Scientist: What surface does this minibinder cover on its target, a DUF4232 domain-containing protein from Microbacteriaceae?

The target sequence is MTDADTYAAGANPQLSFTIQNTGAEACTINAGTSQQLYTITSGDETYWVSADCQTDPSDTPALLEPGVVVSSTPFGWDRTRSSPETCAATDRPQVPAAGASYHLNVQVAGITAPDSKQFILQ

The starting binder is MRRVMEFRLRTKDGQEFRLLVSKKVYYEELDDNGTLFIYDEDGRLVALISNVDYYTKEEKYVN

Co-folded model of the target and the binder:
Amino acid sequence: MTDADTYAAGANPQLSFTIQNTGAEACTINAGTSQQLYTITSGDETYWVSADCQTDPSDTPALLEPGVVVSSTPFGWDRTRSSPETCAATDRPQVPAAGASYHLNVQVAGITAPDSKQFILQ
Amino acid sequence: MRRVMEFRLRTKDGQEFRLLVSKKVYYEELDDNGTLFIYDEDGRLVALISNVDYYTKEEKYVN
Repeated sequence: MTDADTYAAGANPQLSFTIQNTGAEACTINAGTSQQLYTITSGDETYWVSADCQTDPSDTPALLEPGVVVSSTPFGWDRTRSSPETCAATDRPQVPAAGASYHLNVQVAGITAPDSKQFILQ
Repeated sequence: MRRVMEFRLRTKDGQEFRLLVSKKVYYEELDDNGTLFIYDEDGRLVALISNVDYYTKEEKYVN
């Protein structure tokens, strides 16, 4: 999820997840950052992947009965392009803005959200 | 309107989660290892969350 549909120049999107056990039986998941994957794309190009430069991932094992909802506190994306090869860089390229359209995809514990979240950078 | 219990959890690494439980919560316990156990009025475990530093709970109404 994102906290807005459009972001002014200099405003950083706030990213989070929400999941619910919609099944009939209890399920066990790892909801920690080690099992969270956020991907930001535009067209066929991937601009940012949360795992590219992740440090100190954590685990949060959870057992959830049917109907239980879990959501995370949002974190900010600095609007830069990521790569596993640029983690030490201090000036990663900013992604295109000025009305460019992007999609956020979220995967938690191997579960991919069925719909991406579209947003616009000004 | 339905009543739910909202748990706000802070993990030991500083993440925050919201947990919404629709069953009536009878008892919860955070042990010394950082495991939060939540039980309904029938004594059944409805949630078990690891890596918890502290939590708060608040009863809320939803549609």

Colleague: Mainly the target's strands and loops from Ser58 to Thr73. The binder's second strand pairs backbone to backbone with target Val69, Ser71 and Thr73, and its fifth with Pro61, Leu63 and Glu65. All structures and binding effects here are computed, not measured. Each mutant is compared with the template, the best design so far.

Scientist: How would you categorise the binder mutations Asp13Gln and Ser50Ala together?

Colleague: Predicted affinity-neutral, so the template stays. Gln13, in a loop, still touches target Ser58 but loses the aspartate's hydrogen bond. Ala50, on the fifth strand, keeps serine's backbone bond and contact with target Pro61.

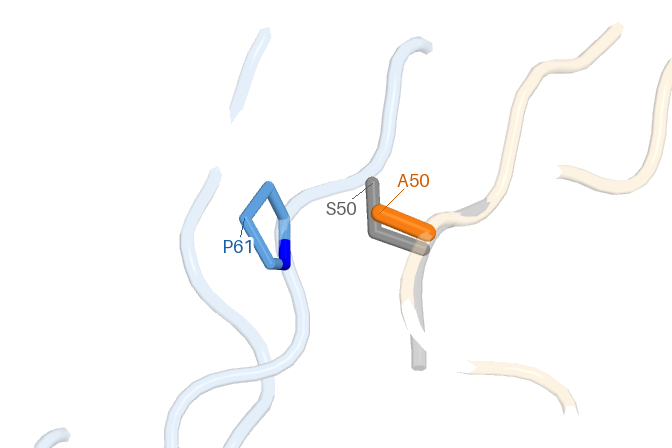
Ser50Ala beside target Pro61, with the old side chain gray, the new one orange and target residues blue. Dashes in these pictures mark polar contacts in a single prediction; a bond that most other predictions lack is treated as absent in the text.

Scientist: Does Glu16Val improve complementarity with the target?

Colleague: No, predicted binding is about unchanged. This second-strand residue loses its side-chain hydrogen bond and packing with target Thr73 but keeps its backbone bonds, which suggests those matter more.

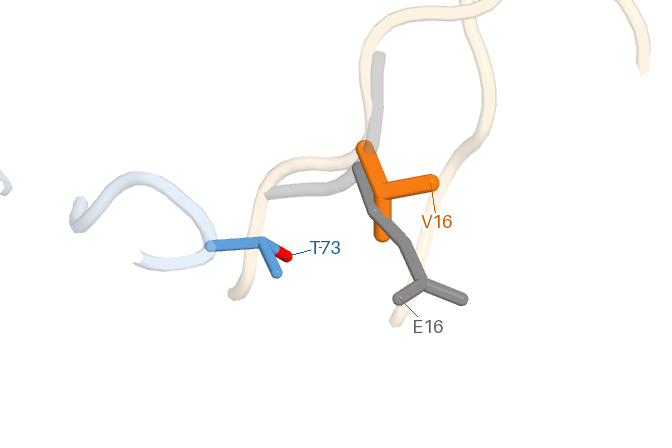
Glu16Val beside target Thr73.

Scientist: Is Arg18Leu with Leu48Arg an improvement in binding?

Colleague: Yes, a predicted improvement, and it becomes the template. Position 18 keeps its backbone bond to target Ser71. Arg48 keeps the backbone bond to target Leu63 and now also rests against it, perhaps using its long aliphatic stem. Either mutation could be responsible.

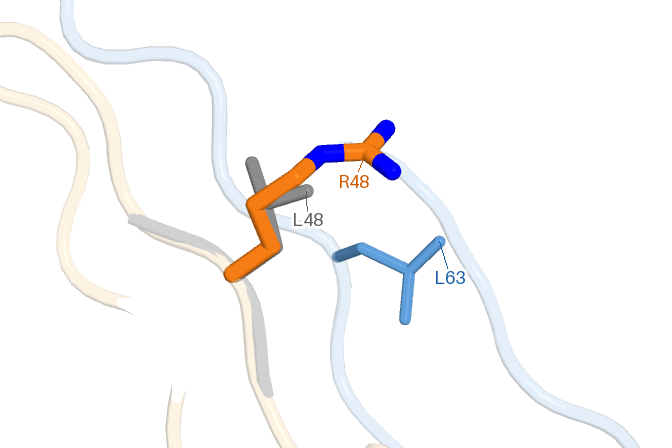
Leu48Arg beside target Leu63.

Scientist: Where do Glu16Gln and Leu45Ala together fall?

Colleague: They are predicted to reduce affinity and are dropped. Gln16 reproduces glutamate's contacts with target Thr73, and loop position 45 only grazes target Glu65 as either residue. The contacts don't explain the loss.

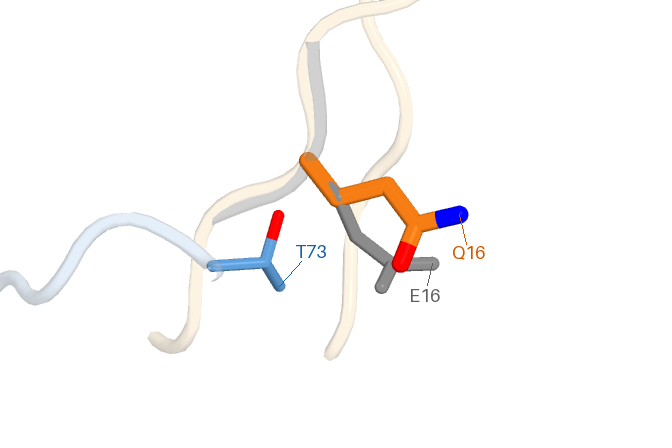
Glu16Gln beside target Thr73.

Scientist: Does Glu16Gln with Leu20Gln make a better fit?

Colleague: No, modelled binding stays about level. Gln16 again keeps its contacts with target Thr73. Gln20, on the second strand, gives up leucine's packing against target Val69 but retains the backbone bond. Since Gln16 is tolerated here, suspicion for the previous loss falls on Leu45Ala, though it isn't isolated.

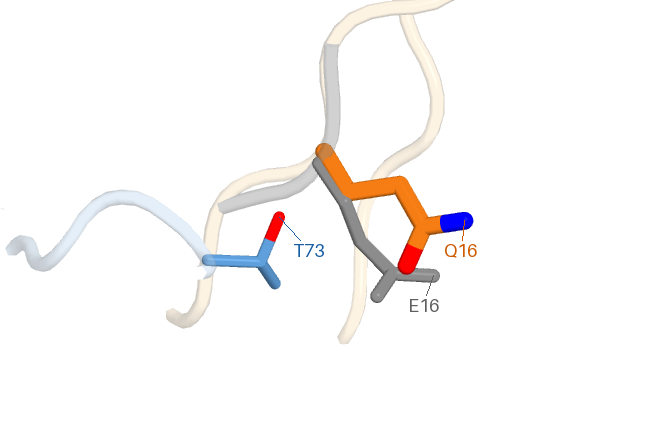
Glu16Gln next to target Thr73.

Scientist: Is Leu20Tyr an improvement?

Colleague: No, predicted binding is neither better nor worse. Tyrosine preserves the backbone bond and side-chain contact with target Val69, while binder Leu19 loses touch with target Val70. The ring seems to offer no net benefit.

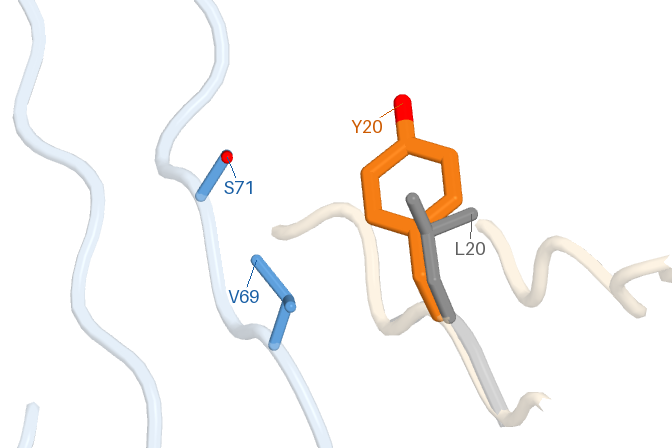
Leu20Tyr with target Val69 and Ser71.

Scientist: How would you classify Thr11Leu?

Colleague: As affinity-enhancing in the predictions, so it joins the template. On the first strand, threonine scarcely reaches target Thr60, whereas the longer, nonpolar leucine sits against it. Binder Gln15 also gains contact with target Thr33, binder Phe17 with target Val70, and binder Arg44 forms a salt bridge with target Glu65. Filling that gap may settle the wider interface.

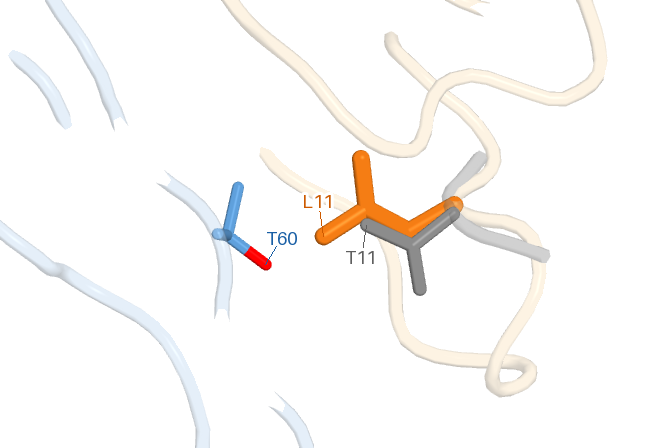
Thr11Leu beside target Thr60.

Scientist: Does Ser50Phe improve complementarity?

Colleague: No, binding is predicted to worsen, and serine stays. The backbone bond and contact with target Pro61 persist, so the contacts give no clear cause. With alanine tolerated earlier, the ring may simply be too bulky.

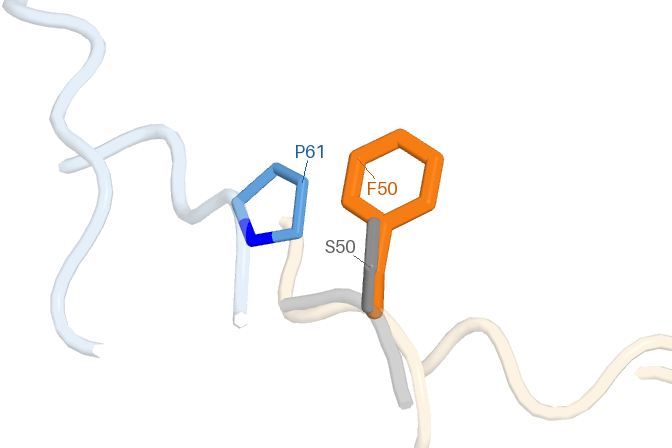
Ser50Phe beside target Pro61.

Scientist: Is Glu16Val with Glu28Asp a step forward?

Colleague: Yes, a computed improvement, and both are carried forward. Val16 keeps the backbone pairing and packing with target Thr73, though one hydrogen bond goes, as does binder Val46's packing with target Glu65. Position 28, on the third strand, has no lasting target contact either way. Valine suits strands, but alone it was neutral on an earlier template, so the source of the gain is unclear.

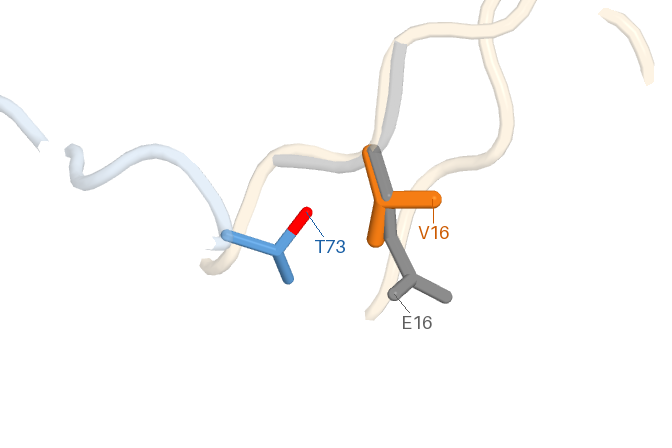
Glu16Val next to target Thr73.

Scientist: Which category does Asp42Asn belong in?

Colleague: Affinity-neutral, by prediction, so it isn't kept. Neither residue engages the target steadily from this loop, which may be why removing the charge matters little.

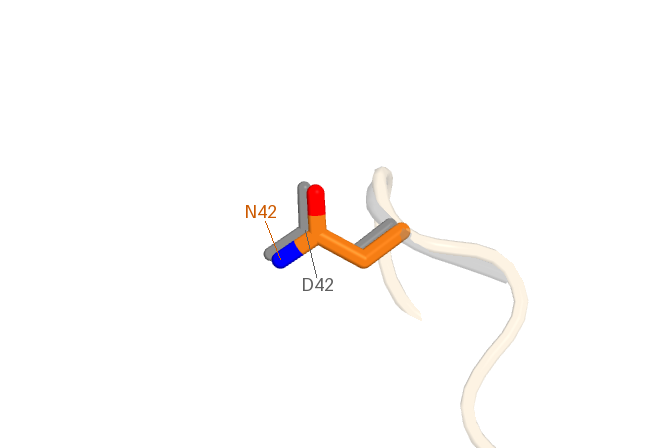
Asp42Asn, with no target residue close enough to draw.

Scientist: Does Met1Leu improve the interface?

Colleague: Predicted binding does improve, and Leu1 enters the template. Neither side chain makes stable contact with the target from the start of the chain, so the contacts leave this unexplained.

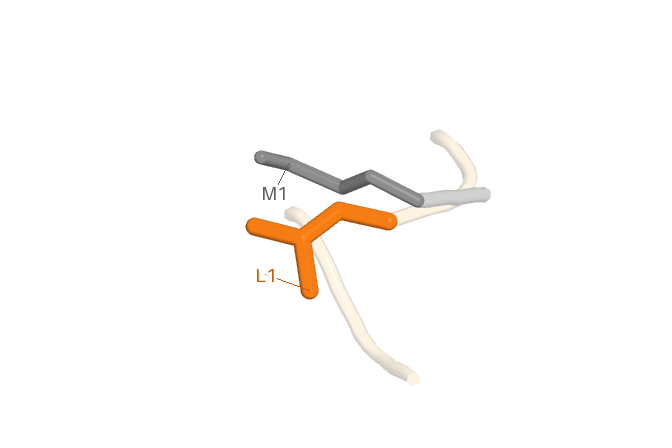
Met1Leu, with no target residue near enough to show.

Scientist: Is Phe17Glu with Leu20Ile an improvement?

Colleague: No, a large predicted regression, and both are discarded. The binder no longer has a reliable modelled position on the target. In the template, binder Phe17 lies against target Phe17, Ala31, Val70 and Ser72, while Leu20 supplies only a backbone bond to target Val69. Putting a charge into that mostly nonpolar patch is the likelier cause, although the mutations aren't separated.

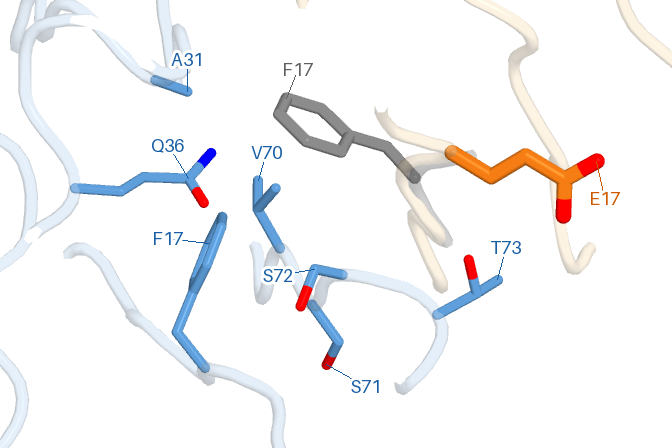
Phe17Glu among target Phe17, Ala31, Val70 and Ser72.

Scientist: How would you categorise Leu20Thr with Arg48Phe?

Colleague: Predicted affinity-neutral, leaving the template as it is. Thr20 keeps the backbone bond to target Val69. Phe48 keeps arginine's contacts with target Leu63 and also reaches Ala62. Elsewhere, binder Leu19 gains target Val68, but binder Leu11 loses target Thr60, and binder Asn51 trades its bond to target Asp59 for contact with Thr60. The gains and losses may cancel.

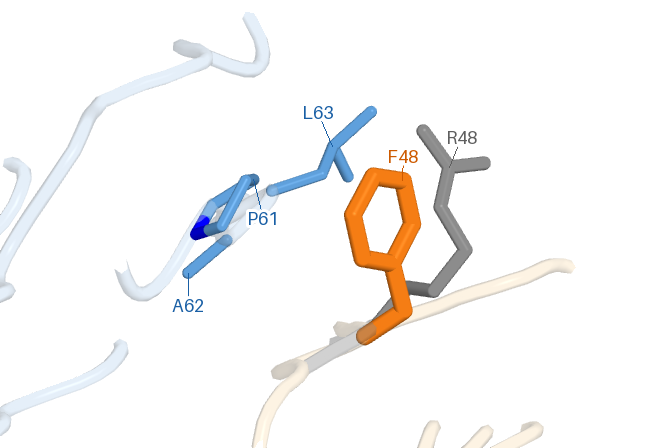
Arg48Phe with target Pro61, Ala62 and Leu63.

Scientist: Does Leu19Gln improve complementarity?

Colleague: No, predicted binding worsens sharply, with no dependable bound arrangement, so leucine stays. From the second strand it lies against target Val70. A polar amide is probably a poor partner for that hydrophobic side chain.

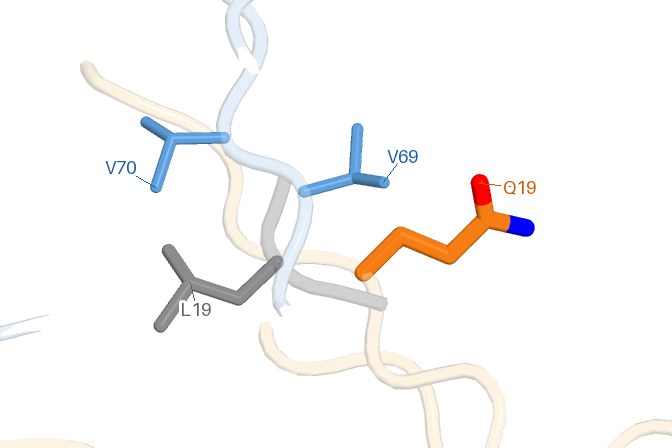
Leu19Gln with target Val69 and Val70.

Scientist: Is Arg8Ala an improvement?

Colleague: No, it is computed to bind about as well, and isn't adopted. Arginine only brushes target Thr73 from the first strand, and alanine makes no consistent contact, so there is apparently little to lose.

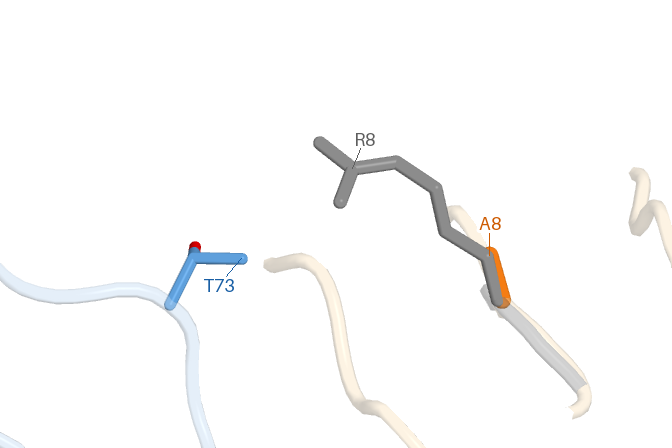
Arg8Ala near target Thr73.

Scientist: How do you classify Gln15Asn with Leu19Val?

Colleague: Predicted affinity-enhancing, and the pair becomes the template. The shorter Asn15 loses glutamine's hydrogen bond to target Gln36 and most of its contact with Thr33. Val19 maintains the nonpolar contact with target Val70. Binder Asn51 gains contact with target Thr60, while binder Ile49 loses target Ala62. Smaller side chains may let the second strand seat better, but neither mutation can be credited alone.

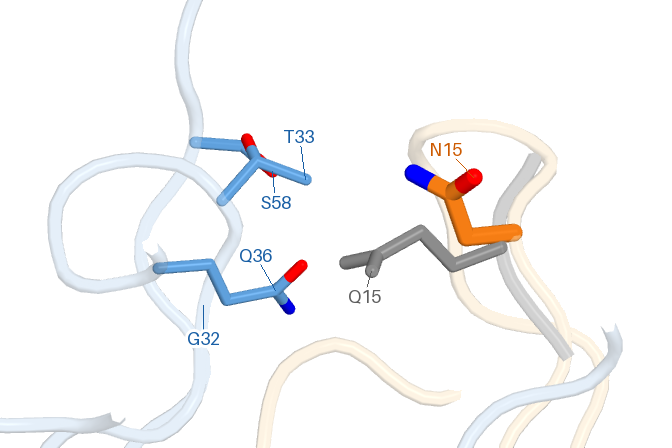
Gln15Asn with target Gly32, Thr33, Gln36 and Ser58.

Scientist: Does Leu11Phe improve the fit?

Colleague: No, binding is predicted to be far worse, so leucine stays. Phenylalanine still touches target Thr60, but binder Asp13 loses its packing with target Ser58, and binder Asn51 its packing with Thr60. The rigid ring may crowd a space that threonine underfills and leucine fits.

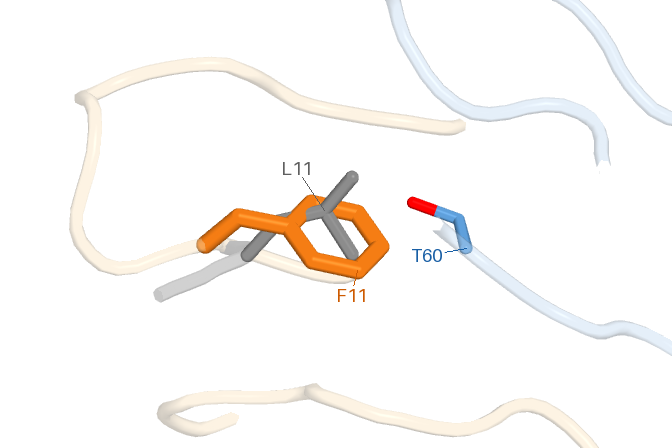
Leu11Phe beside target Thr60.

Scientist: Which design comes out best overall?

Colleague: The one carrying Met1Leu, Thr11Leu, Gln15Asn, Glu16Val, Arg18Leu, Leu19Val, Glu28Asp and Leu48Arg. It is predicted to bind far better than the start, with a confidently modelled interface.

Its sequence is LRRVMEFRLRLKDGNVFLVLVSKKVYYDELDDNGTLFIYDEDGRLVARISNVDYYTKEEKYVN

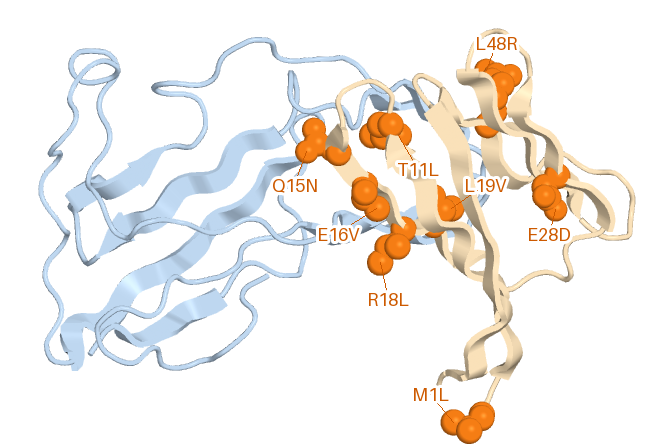
The final complex, with the target pale blue, the binder pale orange and side chains that differ from the start as orange spheres.

Scientist: So what does this target want from a binder?

Colleague: The predictions favor two strands paired with its backbone: binder positions 16, 18 and 20 against target Thr73, Ser71 and Val69, and 46, 48 and 50 against Glu65, Leu63 and Pro61. Side chains at 16, 20 and 48 have some latitude, while 50 seems to need a small one. At the edge, binder Asp13 and Asn51 supply hydrogen bonds to target Ser58, Asp59 and Thr60.

The choosier positions appear to be nonpolar. The predictions favor leucine at binder position 11 against target Thr60, phenylalanine at 17 against target Phe17, Ala31, Thr60 and Val70, and valine or leucine at 19 against Val70. They argue against phenylalanine at 11 or 50, glutamine at 19 and, less certainly, a charge at 17 or trimming Leu45 to alanine.